Antibody replacements against an Owenweeksia hongkongensis endonuclease domain-containing protein

One loop lysine of the target, an endonuclease domain-containing protein from Owenweeksia hongkongensis, met both chains of the starting antibody Fv, lying among a glutamate, a tryptophan, a tyrosine and an isoleucine. All structures and binding effects described here were inferred by computation rather than measured.

Target sequence: MPKTYSINGVQLKTNYLKLFYNPKLKQRARTFRKARNLPEVLFWVRVNKGQFYGLDFDRQKIVGNYIVDFYCKSLGLIVEIDGSSHLGREEEDAVREAWLSDQGCRIIRFTTVLILEHMDQVIEELEDFVLENYT

Starting design: VH: EVKLEESGGGLVQPGGSMKLSCVASGFDLDDAVMNWVRQSPEKGLEWVAEIDTDGEESVTYYAESVKGRFTISSDKSKRSVYLQMNNLRAEDTGIYFCSLTDEDGEYWGQGTLVTVSS VL: QAVVTQESALTTSPGETVTLTCRSSTGAVLKTNGVNWVQEKPDHLFTGLIGGTDNRLPGVPARFSGSLIGDKAALTITGAQTDDEAIYFCALNTPTGIVFGGGTKLTVL

The predicted pose of the binder on its target:
């Protein structure tokens, strides 16, 4: 039976995406996952192991020709933290986001300040975003 | 070296069921993307299903023509990928290959023949 | 669903350069579509040649190269050899799955 998800009794509509996977990025993604970046670790601790309504988030996931900070496979949802994406980001950010959106991904961004100082607001904004876009 | 070996094919009647296996040697399935692809004279190569074991949750994808009838699964401890095929139709006849995508390339097995005929 | 179209057959001679193409019905093929090229030899022996549009896989001879030409993906064999006689498939990644072309039978005479 397919897994189902809900937030506060409201059933979510999943969005599993079959995306191109560039295997040449595997070593870089492993390196990024080993790096201890405080805002990413703080977010990870709050959402890992299904703590966010049973949804799984993967760190430094390969999506097409890109590595994203966090990816929720069941929603096709990318979570990006400002500053943590500085590495490897060039003038190509607009092209990257356009491609990801065209493939059906949704992207939500949080600043490092918000993550470091207002995590309960981050989680509330993520809840609202998911309820708004996946119901 | 990566080697893939499919098994489990044979003759089956329409409406029947069959389970295919693919054993991978020389590769860990912990963060692998594995596919089943079939070949027939009528349709050439046709993607059937994918299992992505990267991350905490394995995710499966299916071609529209097999969705609801076929189930892809894996057993990482046995380095195996499976394709459970139910309610088989004549158009499912073909040679079924498993393939593995890795940072060093795309590897294919030798295939196993499935014939669905009355 | 996208339809991927390849030449059905091409003939070349040893030493010549030949280019096989791969077109999508939904528009121009982009590098980000991650085009793969696969060679099929007798007894259903499949060998991956090109991944990610232009990345030659390990062990694949240098005469094989992948590229984009205009709106199409291309596989170029520079200096074809008799053992390059095979069927060549391209595959495009799409949001709903992998779509293969019909294959190009290359004859080397």
């Amino acid at each position: 039976m397919p897994k189902t998800y809900s937030i506060n009794g409201v059933q979510l509509k999943t969005n599993y995406l079959k995306l191109f996977y560039n295997p040449k990025l595997k070593q870089r993604a492993r390196t990024f996952r080993k790096a201890r970046n405080l805002p990413e670790v703080l977010f990870w601790v709050r959402v890992n192991k299904g703590q966010f309504y049973g949804l799984d988030f993967d760190r430094q996931k390969i999506v097409g020709n890109y590595i994203v900070d966090f990816y929720c496979k069941s929603l096709g949802l990318i979570v990006e933290i400002d500053g943590s994406s500085h590495l490897g980001r060039e003038e190509e950010d607009a092209v990257r986001e356009a491609w990801l959106s065209d493939q059906g991904c949704r992207i939500i961004r949080f600043t490092t300040v918000l993550i470091l100082e207002h995590m309960d607001q981050v989680i509330e904004e993520l809840e609202d975003f998911v309820l708004e876009n996946y119901t | 070296e990566v080697k893939l070996e499919e098994s489990g094919g044979g003759l089956v009647q329409p409406g029947g069921s069959m389970k295919l296996s693919c054993v991978a040697s020389g590769f860990d399935l912990d963060d692998a993307v594995m596919n089943w692809v079939r070949q027939s004279p009528e349709k050439g190569l046709e993607w059937v299903a994918e299992i992505d074991t990267d991350g905490e949750e394995s995710v499966t994808y299916y071609a529209e023509s097999v969705k609801g009838r076929f189930t892809i699964s894996s057993d990482k401890s046995k380095r195996s990928v499976y394709l459970q095929m139910n309610n088989l139709r004549a158009e499912d006849t073909g040679i079924y290959f498993c393939s593995l995508t890795d940072e060093d390339g795309e590897y294919w097995g030798q295939g196993t023949l499935v014939t669905v005929s009355s | 669903q996208a339809v991927v179209t390849q030449e059905s057959a091409l003939t070349t001679s040893p030493g010549e350069t030949v280019t096989l193409t791969c077109r999508s019905s939904t528009g121009a093929v982009l590098k980000t579509n991650g085009v793969n090229w696969v060679q099929e030899k007798p007894d259903h022996l499949f060998t991956g040649l090109i991944g990610g549009t232009d990345n030659r896989l390990p062990g694949v001879p240098a005469r094989f190269s992948g590229s984009l030409i205009g709106d199409k993906a291309a596989l170029t064999i520079t200096g074809a050899q008799t053992d390059d006689e095979a069927i060549y498939f391209c595959a495009l990644n799409t949001p709903t799955g992998i779509v293969f072309g019909g294959g190009t039978k290359l004859t080397v005479l």

With each chain numbered sequentially, that lysine was target K18. It formed a salt bridge with heavy-chain E50 and rested against heavy-chain W47 and Y61 and light-chain I98. Heavy-chain D52 and D54 paired with target K61, and heavy-chain D31 and E103 with target R30, while heavy-chain E56 and E57 lay near the like charge of target D56. Each variant was built on the best design so far, called the parent.

Light-chain T32N, N93R and P95I were made together. T32, in CDR-L1, had rested on target W99, while in CDR-L3, N93 had grazed target K18 and F20, and P95 target L17 and K18. After these replacements, the predicted affinity for the target was lower. The variant could not be placed reliably, so no new contacts could be read. An arginine near target K18 may have been repelled, but no single replacement could be blamed. The starting design remained the parent.

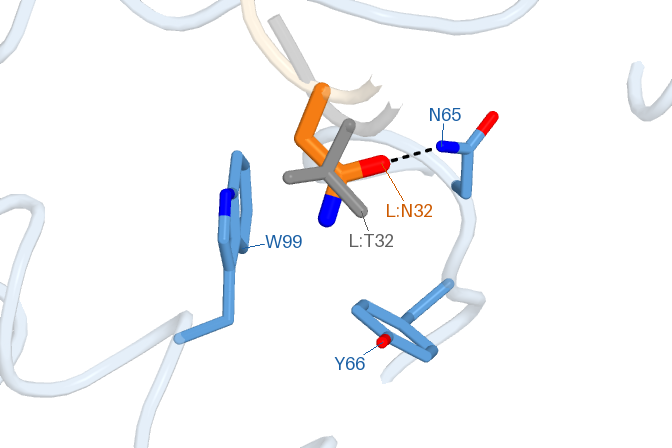
Light-chain T32N is shown with the old side chain in gray, the new one in orange, and target N65, Y66 and W99 in blue. Only one of the repeated predictions is pictured each time, with dashes for its possible hydrogen bonds; the discussion ignores those that don't recur across predictions.

Heavy-chain T101D was paired with light-chain P95R. T101, in CDR-H3, had lain against target P23, and P95 had only brushed target L17 and K18. In this model, the pair appeared to leave the antibody better at binding. D101 kept the P23 contact and made a backbone hydrogen bond with target Y21, while R95 hydrogen-bonded to the backbone of target Q103. Either bond could have helped, with arginine offering a reach that proline lacks. Both replacements were carried forward.

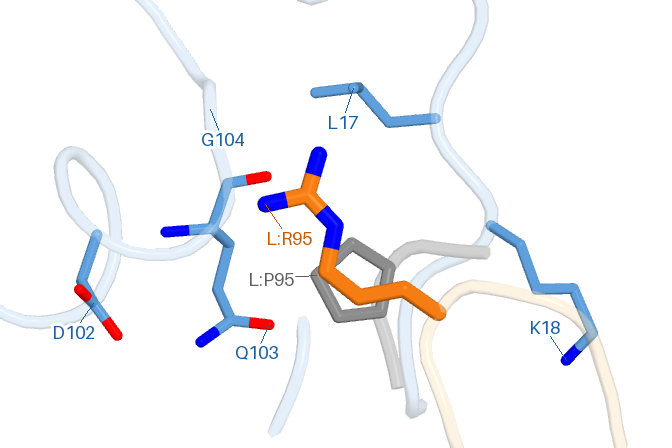
Light-chain P95R is shown with target L17, K18, D102, Q103 and G104.

Heavy-chain T53L altered a CDR-H2 residue that had no lasting contact with the target. The computed verdict was a gain. Leucine made no stable contact either, but heavy-chain D52 gained a salt bridge with target K73, backbone hydrogen bonds shifted nearby, and heavy-chain D101 left target P23. The benefit was probably indirect, through the shape of the loop. L53 joined the parent.

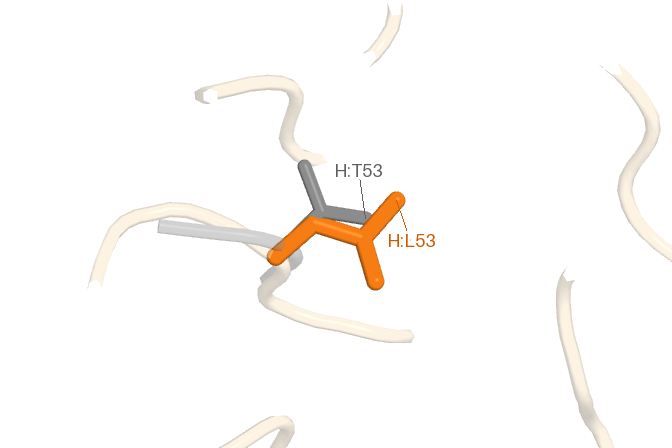
Heavy-chain T53L is shown, with no target residue near enough to draw.

Heavy-chain E50Y put an aromatic ring in place of the CDR-H2 glutamate that had lain against target K18 and paired with its charge. After this replacement, the predicted affinity was far lower, and no dependable bound structure emerged. Tyrosine is bulkier and uncharged, so it probably crowded the lysine while depriving it of a counter-charge. The parent kept E50.

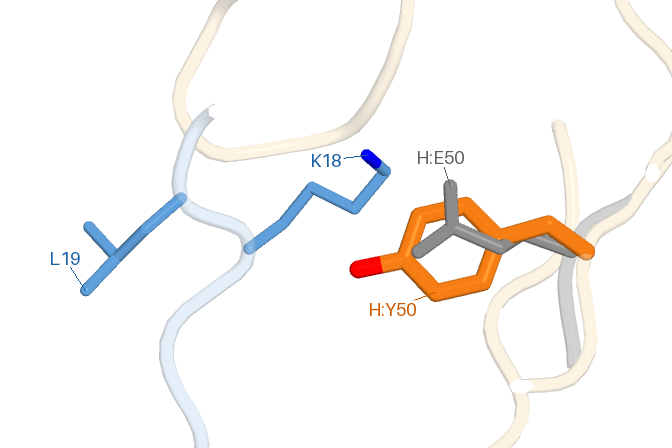
Heavy-chain E50Y is laid onto the parent's pose beside target K18 and L19.

Heavy-chain E56S came with light-chain T32A. E56, in CDR-H2, had pressed against target D56 and made a backbone hydrogen bond with target D58, while T32 had touched target W99 and Q103. In the model, the two appeared to improve binding. S56 kept the backbone bond and added another hydrogen bond to D58, and A32 still met W99. Trading an acid for a small hydroxyl beside two target aspartates plausibly relieved repulsion, although the alanine's share could not be separated. Both were retained, even though salt bridges from heavy-chain D31 to target R33 and heavy-chain D52 to target K61 were lost.

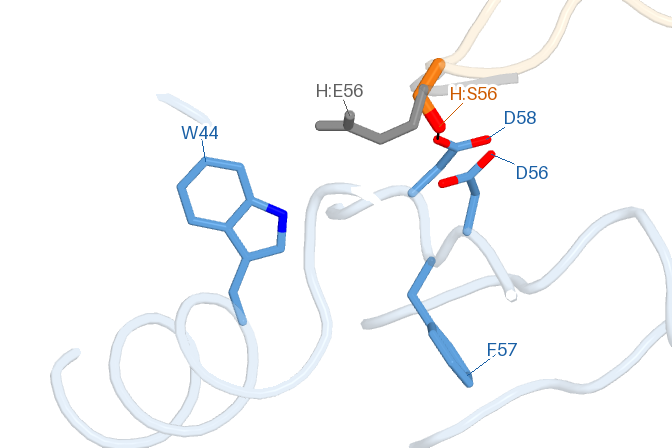
Heavy-chain E56S is shown with target W44, D56, F57 and D58.

Heavy-chain E103K was combined with light-chain G34S. E103, in CDR-H3, had hydrogen-bonded to the backbone of target Q27, and G34, in CDR-L1, had skimmed target F20. The predicted verdict was a loss. K103 lay against Q27 without the hydrogen bond, S34 settled against F20, and heavy-chain D54 lost its hydrogen bond to target Y21. A positive charge probably suited the helix bearing target K24, K26 and R30 poorly, though the serine may also have mattered. Neither was kept.

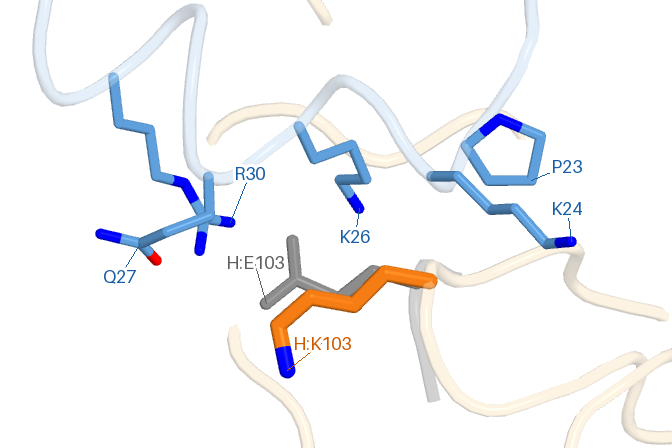
Heavy-chain E103K is shown with target P23, K24, K26, Q27 and R30.

Light-chain N55D changed a CDR-L2 residue that had made only glancing contact with target N22. After the replacement, the modelled affinity was higher. D55 lay against target K24 and formed a salt bridge with it, and heavy-chain D52 regained its bridge to target K61. Aspartate has nearly the shape of asparagine, so the likely benefit was a charge partner for the lysine at little steric cost. D55 was carried forward.

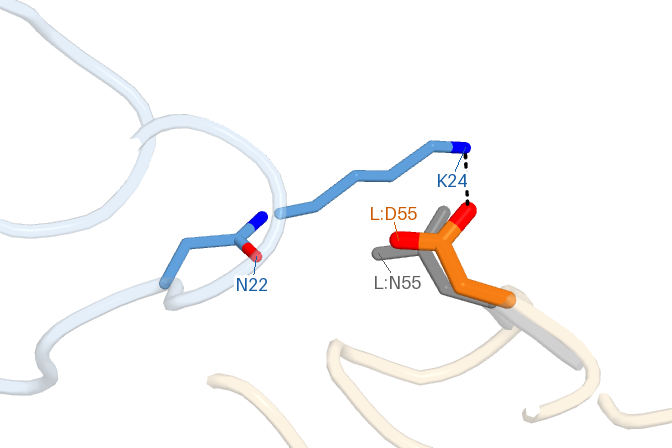
Light-chain N55D is shown with target N22 and K24.

Heavy-chain L29F enlarged a CDR-H1 residue with no regular target contact. In this model, it appeared to leave the antibody worse at binding. F29 also stayed off the target, while heavy-chain E57 lost contact with target Y16 and heavy-chain E103 gained contact with target K26. These shifts did not clearly explain the result, though the ring may have disturbed the antibody's own packing. The parent was unchanged.

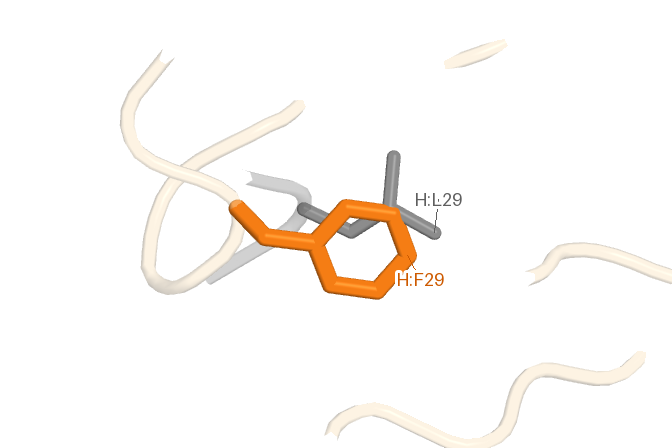
Heavy-chain L29F is shown, with no target residue within drawing range.

Heavy-chain L29F was then combined with heavy-chain E106G in CDR-H3. Neither original residue had steadily engaged the target. The computed verdict on the pair was a loss. The new residues made no steady contact either, but the contact between heavy-chain E57 and target Y16 again disappeared, as did a salt bridge between heavy-chain D31 and target K26. An indirect cost of phenylalanine would fit both variants, while the glycine's effect remained unclear. Both were dropped.

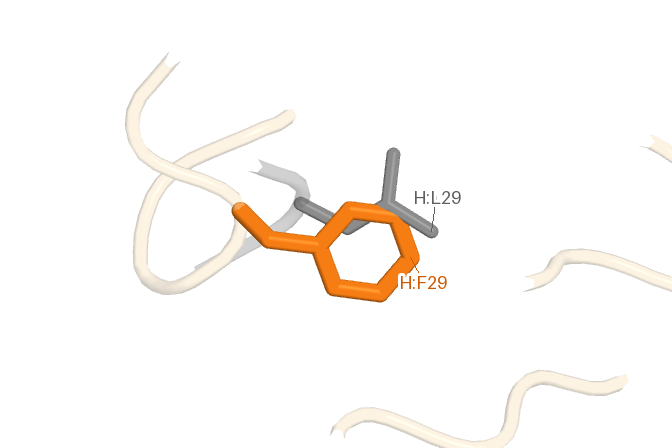
Heavy-chain L29F is shown in the paired variant, with no target residue close enough to include.

Heavy-chain D102A and E103M removed two neighboring acids from CDR-H3. D102 had formed a salt bridge with target K26, and E103, in this parent, had bonded to the backbone of target Q27 and paired with target R30. After both replacements, the expected affinity was lower. A102 scarcely reached target P23, and M103 lay along target K26 and Q27. Nonpolar contact apparently did not repay the lost polar interactions, and the parent kept both acids.

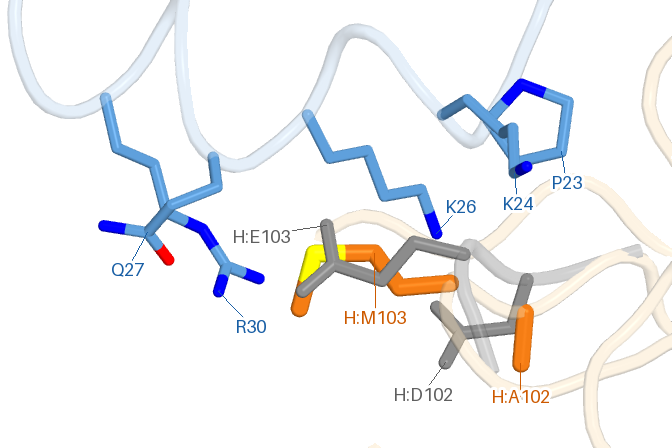
Heavy-chain E103M and D102A are shown with target P23, K24, K26, Q27 and R30.

Heavy-chain D102M replaced only the acid that had paired with target K26. In the model, it appeared to weaken binding. Methionine merely brushed target P23 and K26. This single replacement suggested that the salt bridge was valuable in itself, consistent with the variant carrying alanine there. Heavy-chain D102 stayed.

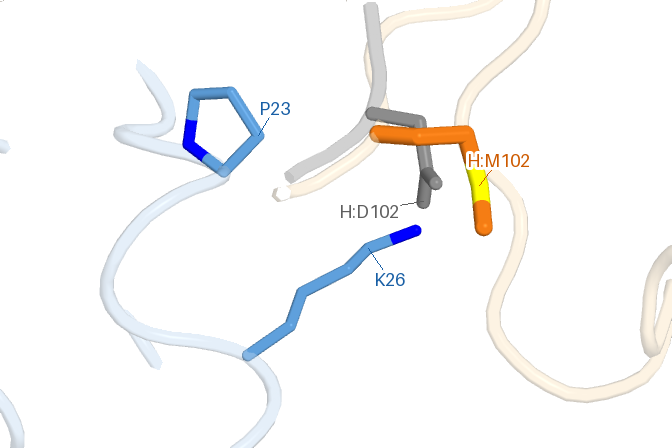
Heavy-chain D102M is shown with target P23 and K26.

Heavy-chain S58T was made alongside light-chain N33H and L57F. S58 in CDR-H2 and L57 in CDR-L2 had no persistent target contact, and N33 in CDR-L1 had grazed target F20. The predicted verdict was a gain. T58 and F57 still lacked steady contacts, and H33 still only grazed F20. Heavy-chain E50 lost its packing against target K18 but kept the salt bridge, and heavy-chain D52 lost its bridge to target K61. The contacts did not explain the improvement. All three replacements entered the parent.

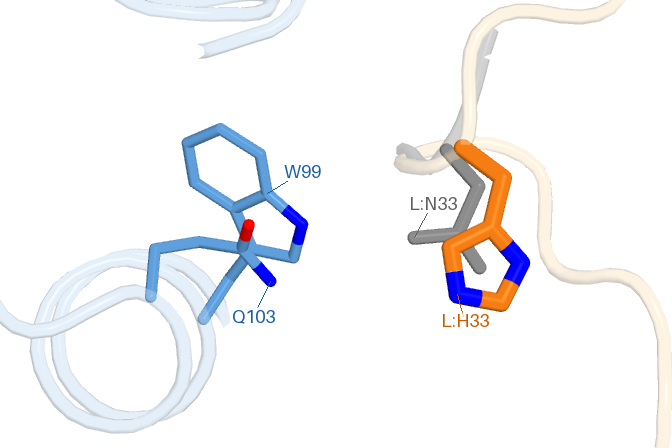
Light-chain N33H is shown with target W99 and Q103.

Heavy-chain E50F, D52V and G55A all fell in CDR-H2. E50 had paired with target K18 and D52 with target K73, while G55 had lightly touched target D58 and K73. After these replacements, the predicted affinity was far lower. No trustworthy complex was obtained. Removing the charge partners of two lysines was a plausible cause, although the individual effects were not separable. The variant was set aside.

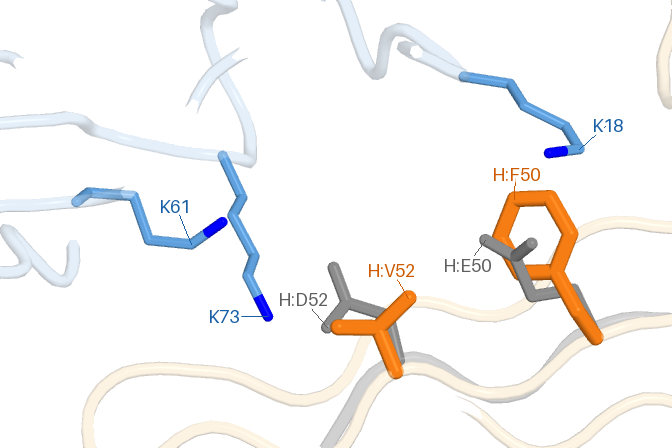
Heavy-chain D52V and E50F are laid onto the parent's pose beside target K18, K61 and K73.

Heavy-chain E50W and G55H were joined by light-chain I98W. E50 had held its salt bridge with target K18, I98 had just reached that lysine, and G55 had skimmed target D58 and K73. In this model, the set appeared to leave the antibody far worse at binding, and its placement was uncertain. Like the other variants with a ring at heavy-chain position 50, it probably suffered from lost charge and added bulk around K18. The parent stood.

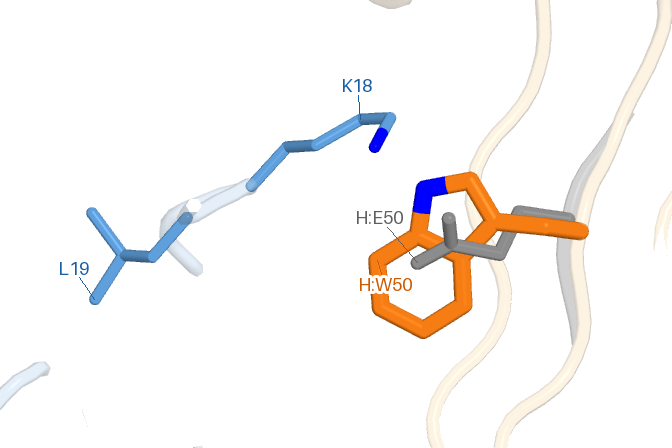
Heavy-chain E50W is laid onto the parent's pose beside target K18 and L19.

The best design overall carried heavy-chain T53L, E56S, S58T and T101D with light-chain T32A, N33H, N55D, L57F and P95R. It was predicted to bind far better than the start, and its interface was modelled with confidence.

Final design: VH: EVKLEESGGGLVQPGGSMKLSCVASGFDLDDAVMNWVRQSPEKGLEWVAEIDLDGSETVTYYAESVKGRFTISSDKSKRSVYLQMNNLRAEDTGIYFCSLDDEDGEYWGQGTLVTVSS VL: QAVVTQESALTTSPGETVTLTCRSSTGAVLKAHGVNWVQEKPDHLFTGLIGGTDDRFPGVPARFSGSLIGDKAALTITGAQTDDEAIYFCALNTRTGIVFGGGTKLTVL

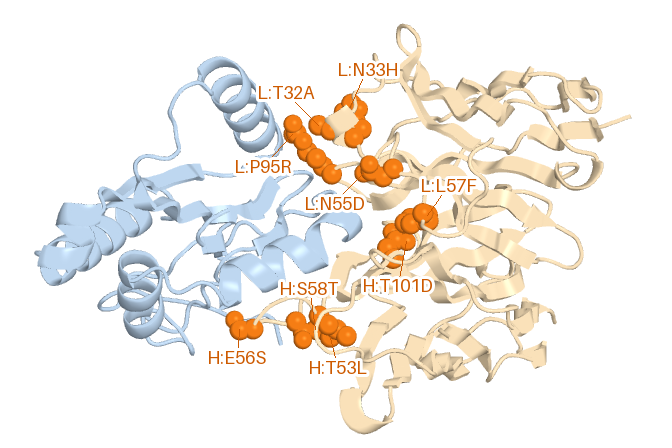
The whole final complex is shown with the target in pale blue, the antibody in pale orange, and side chains that differ from the start as orange spheres.

The predictions favored acids facing the target's basic residues. The strongest case was heavy-chain E50 at target K18, flanked by heavy-chain W47 and Y61. Single replacements also supported heavy-chain D102 at target K26 and light-chain D55 at target K24. Heavy-chain D31 paired with target K26 and R30, heavy-chain D52 with target K73, and heavy-chain D54 with target K61, though none was tested alone.

On the weaker evidence of combined replacements, the predictions favored a small, neutral polar residue at heavy-chain 56 beside target D56 and D58, glutamate at heavy-chain 103, a small side chain at light-chain 32 against target W99, and arginine at light-chain 95 reaching the backbone around target D102 and Q103. Away from direct contact, they preferred leucine at heavy-chain 29 and 53. They argued against aromatic rings at heavy-chain 50, phenylalanine at heavy-chain 29, and nonpolar or positive residues in place of the CDR-H3 acids facing the target's basic helix.